# A helical minibinder for an acyl-ACP thioesterase

The starting design is a 75-residue minibinder that lays its second and third helices against strands and loops of an acyl-[acyl-carrier-protein] thioesterase from Bacteroidales. Nothing here is measured in a lab: all structures and outcomes are computed.

Target: MTYMNTYAYSVVPEEIDFKGQITVPSLCGHIINAIGQNIRTEGFGIDVMARENRSWILIRSAFEIDRRPSLYDPLYVTVWPVSKGGITFYRCIRISDESGHEIGRGTTEWCMIDITSRRPIYPGDELDVCGKSFSLPCEGPRRIRDFAPDTTDSRKVGYSECDFNGHLNNNRYIEMIFDLLPDNVVDSSTRFRLDLNFKKEIRRGENLSIGLKQEHNDEYLFIAKAGEHTLCSASVQRS

Starting design: MKKVDIEEFLKEMRKKIKEAKSIDELFRLFVKLEIFVHKLAQSHPEERKKAKPKFEEVKKLIHKKMFEFQEEEKS

Predicted starting complex, target first:
């Protein structure tokens, strides 16, 4: 049995930046969508999970983007699971252009939880991650430790930013990162490596602080906090 | 709208799978197959439906060879 599938997308006007290229957050949104479709084919879709009082939690992501497609370009996301043993699983991706050339790749790490107790659930038997899978398409997500950012902004979680569980959608952190990056850095970059760690959920109406720190010439660190609790930490490497 | 030659595509795909020298090459072939199938579903949906068993057979062949290469790398 094969669990590798490819999902097709087209770049739409709502997703492009001033260069006419898909934004990094929108591209990552397609990646997460493709992973969701892949999980659904295994019988673990959001609807089934919700009926059983369960949810998938994204723990960490690593994305490498070589280039971003332009308006109306097709893009293809190939997804496959990778077992690492224990209660977490990888979902790996490759992004291809219309010619089948790879333009990006990623490794995401997931856990299943009981919604009421918030405790991890082992998802079952030998098929829970299809066993012997292929190698990772890139280095796995780095752990990003807490740090003191150079500057901070405060904001409130809005209605449109939340998922069906009432929590801030993790892809919104990618939007926050790219909004905080200096304009000249974003505008001059073609390649990105993202490492994201999702540590604690936050609900609509709650306040968070977000901050950035330049770690090296080509690396920026991000942190989001609610009080003393870290919600998300990340690294963006660019070139 | 021109008719797509599914048999010619599959013949070339099987040849390239046989000649493949790496897992990465097989990944690229898998993606090309999937793109062809997606495009066929848009332009010629009935032909895609009729050829589905043949597409699934080729996908299995690619995965089998990928696992063979992976086992060789472990040795």
């Amino acid at each position: 049995m094969t669990y590798m599938n490819t999902y097709a997308y087209s770049v739409v006007p709502e997703e492009i930046d001033f260069k006419g290229q898909i934004t990094v957050p929108s591209l990552c949104g397609h990646i997460i969508n493709a992973i969701g479709q892949n999980i659904r084919t295994e019988g673990f879709g959001i609807d089934v999970m919700a009926r059983e009082n369960r949810s998938w939690i994204l723990i960490r992501s690593a994305f490498e983007i070589d280039r971003r497609p332009s308006l109306y370009d097709p893009l293809y996301v190939t997804v496959w699971p990778v077992s690492k043993g224990g209660i977490t699983f990888y979902r790996c991706i490759r992004i291809s252009d219309e010619s089948g050339h790879e333009i990006g790749r990623g490794t995401t790490e997931w856990c299943m939880i009981d919604i009421t107790s918030r405790r991890p659930i082992y998802p079952g038997d030998e098929l829970d991650v299809c066993g012997k899978s292929f190698s990772l398409p890139c280095e796995g997500p780095r752990r990003i430790r807490d740090f003191a950012p150079d500057t901070t902004d405060s904001r409130k979680v809005g209605y449109s930013e939340c998922d069906f569980n009432g929590h801030l959608n993790n892809n919104r952190y990618i939007e926050m990162i790219f909004d905080l990056l200096p304009d000249n850095v974003v505008d001059s970059s073609t390649r990105f490596r993202l490492d994201l760690n999702f540590k604690k959920e936050i609900r609509r109406g709650e306040n968070l602080s977000i901050g950035l720190k330049q770690e090296h010439n080509d690396e920026y660190l991000f942190i989001a906090k609610a009080g003393e609790h870290t919600l998300c930490s990340a690294s963006v490497q660019r070139s | 709208m021109k008719k797509v030659d599914i048999e010619e595509f599959l013949k070339e795909m099987r040849k390239k799978i046989k000649e493949a020298k790496s897992i990465d090459e097989l990944f690229r072939l898998f993606v090309k197959l999937e793109i062809f199938v997606h495009k066929l579903a848009q332009s010629h949906p009935e032909e895609r439906k009729k050829a589905k068993p043949k597409f699934e057979e080729v996908k299995k062949l690619i995965h089998k060879k990928m696992f063979e290469f992976q086992e060789e790398e472990k040795s």

On helix 2, F27 and F30 rest against the target's M4, while E34, I35 and H38 meet its T6, Y76 and A8, respectively. Salt bridges join D24 to target R94 and K39 to target E98. On helix 3, M66 and F67 lean on target F134.

Throughout, residues numbered 22 to 75 are the binder's, and all others are the target's. Each step alters the working design, the best one so far.

## Across both helices

Problem: How do F to Y at position 27, F to H at 30, K to E at 60 and F to Y at 67 change affinity?

Solution: They probably raise it, and this becomes the working design. Y27 keeps the target's M4 and R94 but trades W80 and F134 for T78. H30 hydrogen-bonds to target T6, which phenylalanine's ring cannot do. E60 grazes M1, Y67 keeps K132 but leaves F134, and K59 gains a hydrogen bond to N5. Polar rings may suit this threonine-bearing surface, though no substitution is tested alone.

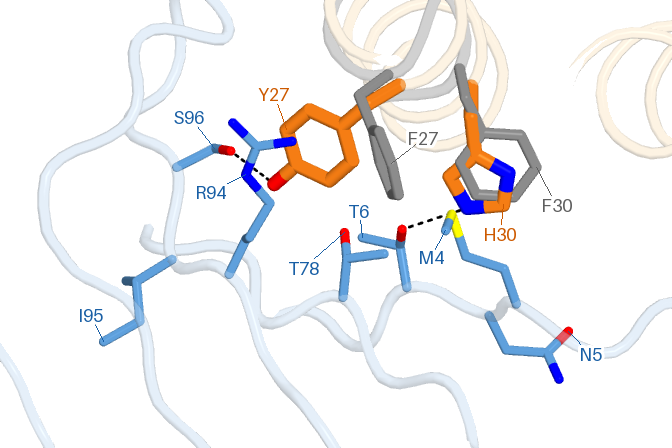
F to Y at 27 and F to H at 30 near target M4, T6, T78 and R94, with old side chains gray, new ones orange and target residues blue. Throughout, dashed lines are the polar contacts of just the one model drawn; the text follows the consensus of the predictions, so the two can differ.

Problem: Would I regret ordering D to E at position 24, H to S at 38, K to E at 59 and E to R at 60?

Solution: Probably; predicted binding gets far worse. No reliable placement emerges, so the cause is uncertain. Serine offers little to replace H38's ring against target A8 and Y76, and E59 reverses the charge beside N5.

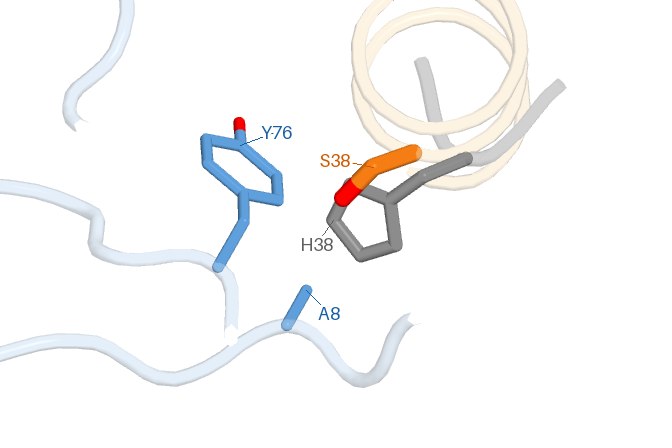
H to S at 38, with target A8 and Y76.

Problem: What are I to W at position 35 and Y to F at 67 likely to do to binding?

Solution: Likely diminish it greatly. W35 only brushes target Y76, where isoleucine sat snugly, and H38 loses both A8 and Y76. F67 moves from K132 to S133. The bulky tryptophan may be disturbing its neighbour's fit.

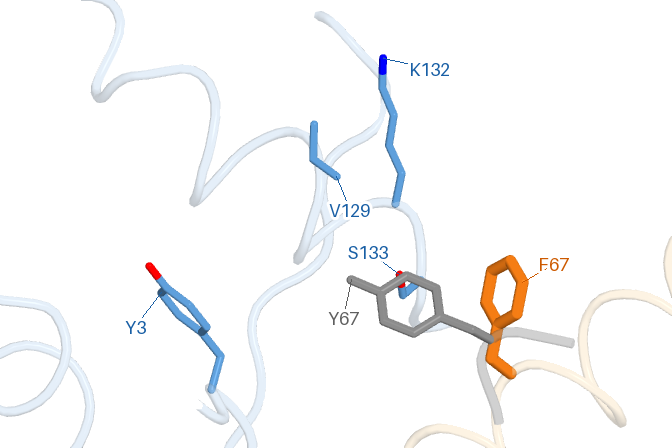
Y to F at 67, with target K132 and S133.

## Around the target's R94

Problem: How do S to T at position 22 and D to E at 24 affect affinity?

Solution: They probably raise it, and both join the working design. Loop position 22 stays clear of the target. E24 preserves the salt bridge to R94, despite nearing the like charge of E102. Its extra reach may help, but the contacts show no clear gain. This substitution alone is thus unlikely to explain the second step.

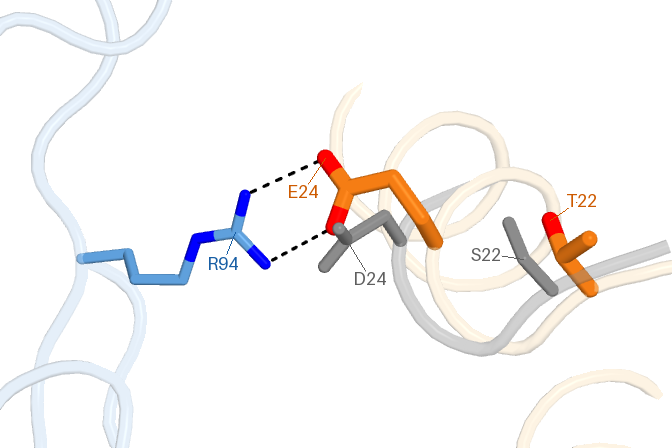
D to E at 24 and S to T at 22, with target R94.

Problem: Would I regret Y to Q at position 27, E to N at 34, H to R at 38 and Q to F at 70?

Solution: Probably; binding is expected to be much weaker, and the binder has no dependable pose. The set removes the ring lying on target M4, T78 and R94, along with H38's and Q70's hydrogen bonds to the target backbone. Any of these could matter.

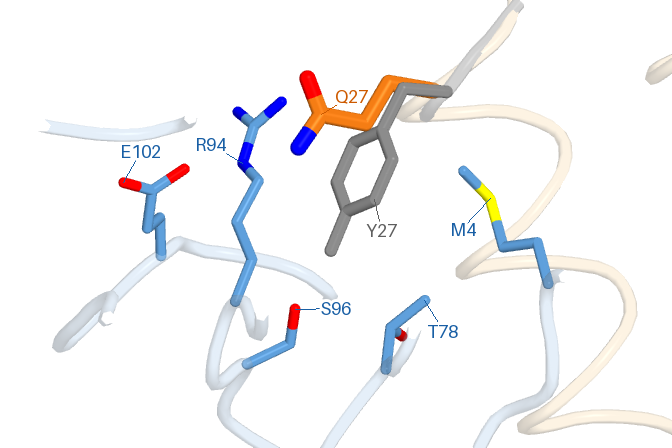
Y to Q at 27, laid onto the earlier design's pose, with target M4, T78 and R94.

Problem: What should Y to Q at position 27, K to R at 59, Y to W at 67 and Q to K at 70 do to binding?

Solution: Likely diminish it sharply. Q27 hydrogen-bonds to target R94 but leaves T78. R59 and W67 hold no lasting contact, and K70 touches S133 without glutamine's backbone hydrogen bonds. With H63 also off M4 and M66 off F134, helix 3 appears to loosen.

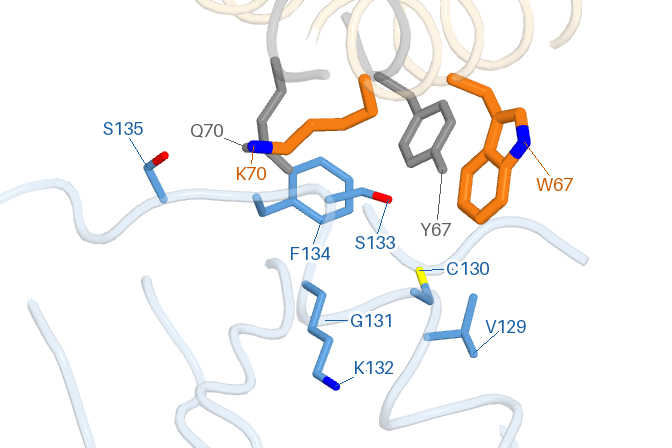
Q to K at 70 and Y to W at 67, with target residues V129 to S135.

Problem: How do Y to E at position 27, I to F at 35, K to R at 59 and H to A at 63 change affinity?

Solution: They probably lower it a great deal, leaving no trustworthy pose. Both rings removed had been touching target M4, and neither a carboxylate nor a methyl group is likely to cover methionine as well.

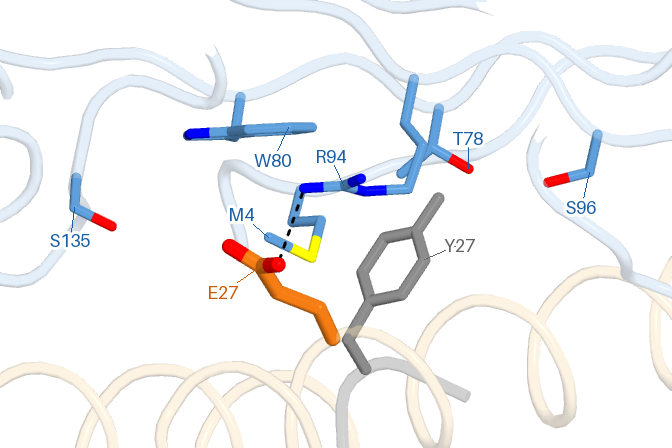
Y to E at 27, with target M4, T78 and R94.

## Along the target's N-terminal stretch

Problem: Would I regret ordering E to A at position 34 and K to E at 59?

Solution: Probably; predicted binding gets worse. A34 still touches target T6, but E59 loses lysine's hydrogen bond to N5, plausibly because a carboxylate cannot donate one. The binder shifts, pulling M66 off F134.

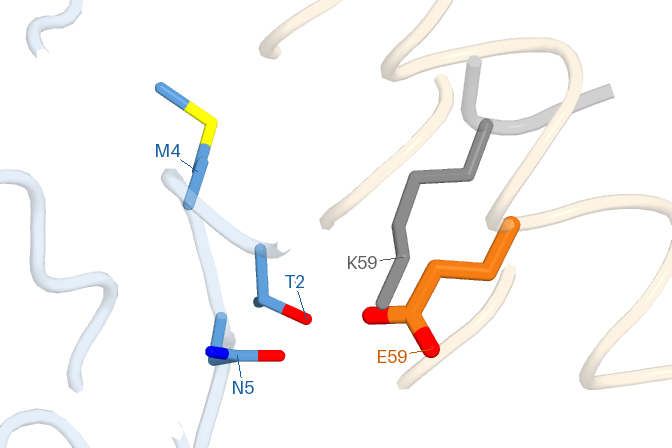
K to E at 59, with target T2, M4 and N5.

Problem: What are Y to F at position 27, E to D at 34, H to L at 38 and K to R at 39 likely to do?

Solution: Likely weaken binding considerably. F27 swaps target T78 for W80. L38 retains A8 and Y76 but cannot hydrogen-bond to T6's backbone, and H30 also loses its bond to T6. D34's new bond to T6 and R39's to the backbone of E98 apparently fail to compensate.

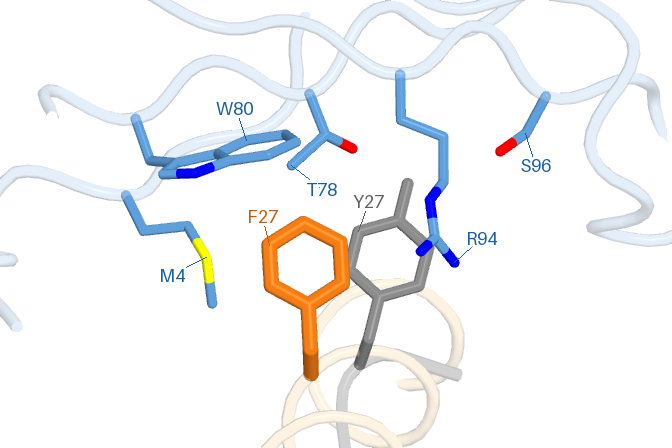
Y to F at 27, with target M4, T78, W80 and R94.

Problem: How do E to A at position 60 and H to F at 63 affect affinity?

Solution: They probably lower it. F63 lies on target T2 and M4 just as histidine did, and A60 gives up only glancing contact with M1 and T2. The contacts do little to explain the drop.

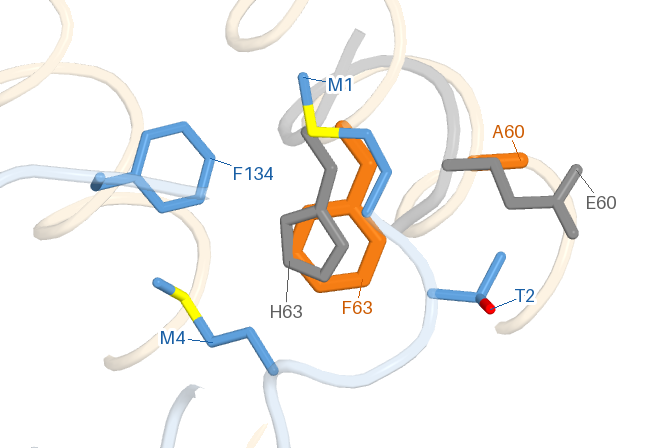
H to F at 63 and E to A at 60, with target M1, T2 and M4.

Problem: Would I regret E to Y at position 24, E to V at 34, K to A at 59 and H to E at 63?

Solution: Probably; modelled binding is far worse. V34 stays on target T6, while Y24 and E63 find hydrogen bonds to E102 and the backbone of Y3 and M4, respectively. However, both salt bridges vanish, A59 cannot reach N5, and Y27 leaves M4. Those losses seem to outweigh the gains.

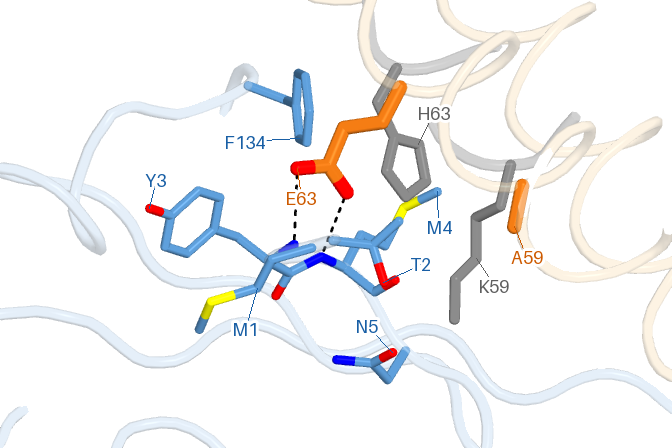
H to E at 63 and K to A at 59, with target T2, Y3, M4 and N5.

## Y76, E98 and the periphery

Problem: What are E to K at position 34 and K to R at 39 likely to do to binding?

Solution: Likely diminish it. K34 reaches target Y76 as well as T6, but R39 bonds to E98's backbone in place of lysine's salt bridge. The binder shifts and H63 leaves M4. Arginine held that bridge earlier, so the charge reversal at 34 may contribute.

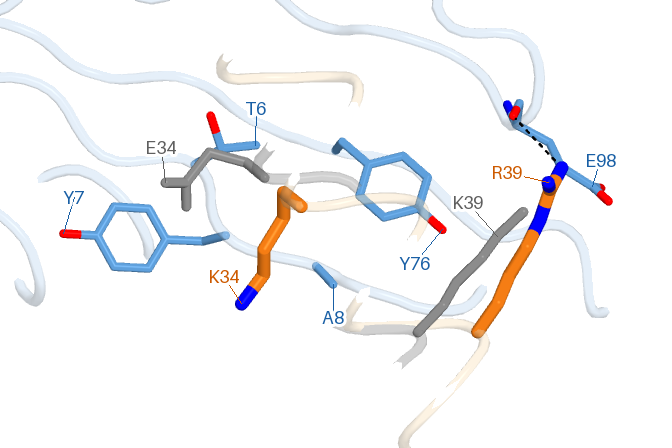
E to K at 34 and K to R at 39, with target T6, Y76 and E98.

Problem: How do I to Y at position 35 and E to I at 56 change affinity?

Solution: They probably lower it steeply. I56 loses only a faint touch on target T2. Y35 stays against Y76, yet H38 comes away from A8 and Y76, as it did with tryptophan at 35. This suggests that a ring here crowds the site.

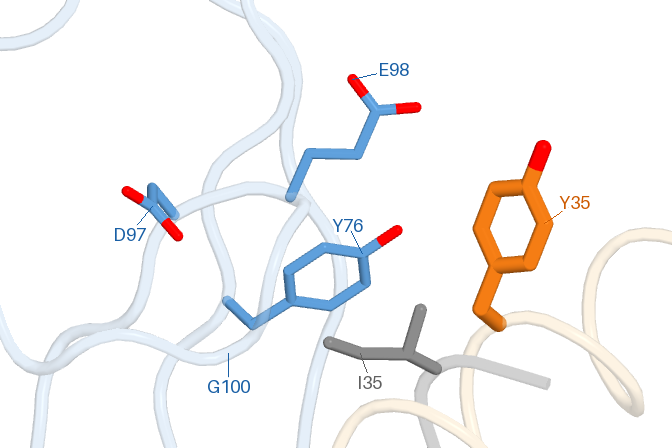
I to Y at 35, with target Y76, D97, E98 and G100.

Problem: Would I regret ordering I to S at position 23 and E to L at 56?

Solution: No, predicted binding improves, and the working design takes both. Neither new side chain holds a target contact, so the effect is presumably indirect. E34 regains its starting hydrogen bond to T6's backbone, H63 reaches F134 and Y67 meets S133, although Q70 loses its bond to S133.

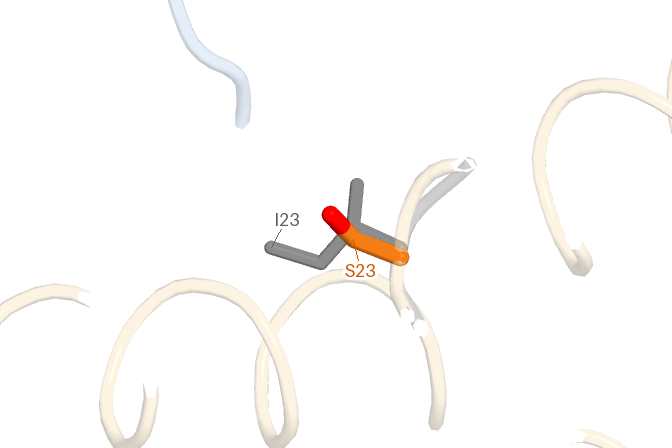
I to S at 23, with no target residue near enough to draw.

Problem: What are P to G at position 53 and S to A at 75 likely to do to binding?

Solution: Likely nothing. Both positions sit away from the target before and after, and the working design stays as it is.

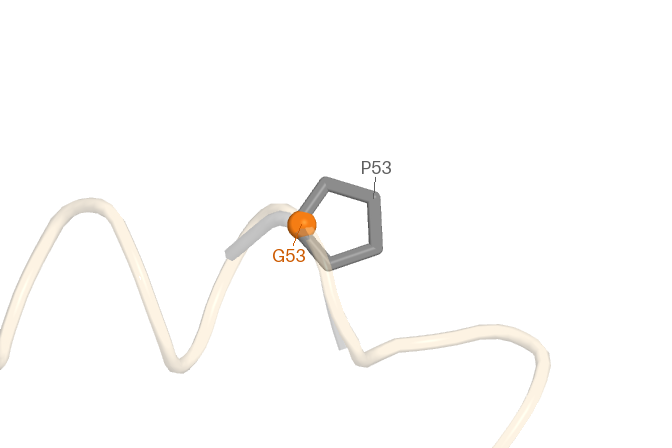
P to G at 53, with no target residue near enough to draw.

## What this target wants

The best design carries T22, S23, E24, Y27, H30, L56, E60 and Y67. It has a confidently modelled interface and is predicted to bind far better than the start.

Final design: MKKVDIEEFLKEMRKKIKEAKTSEELYRLHVKLEIFVHKLAQSHPEERKKAKPKFLEVKELIHKKMYEFQEEEKS

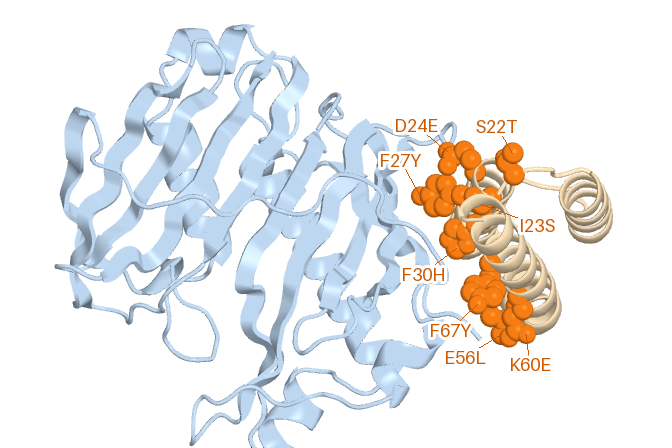
The final complex, with the target pale blue, the binder pale orange and side chains that differ from the start as orange spheres.

Because substitutions come in groups, each positional preference is an inference. The predictions favor polar rings around the target's M4: tyrosine at 27, which hydrogen-bonds to T78 in the final design, and histidines at 30 and 63. They favor hydrogen bonds to T6 from H30, E34 and H38, with a compact hydrophobe at 35 against Y76.

At the edges, they favor an acid at 24 for the target's R94, and lysines at 39 and 59 for its E98 and N5. M66, Y67 and Q70 supply packing and a backbone hydrogen bond along the target's S133 to S135 loop.

The predictions argue against aromatics at 35, losing the rings at 27, 38 or 63, and reversing the charge at 34 or 59. They also discourage accepting new hydrogen bonds at the cost of the salt bridges or the packing on M4.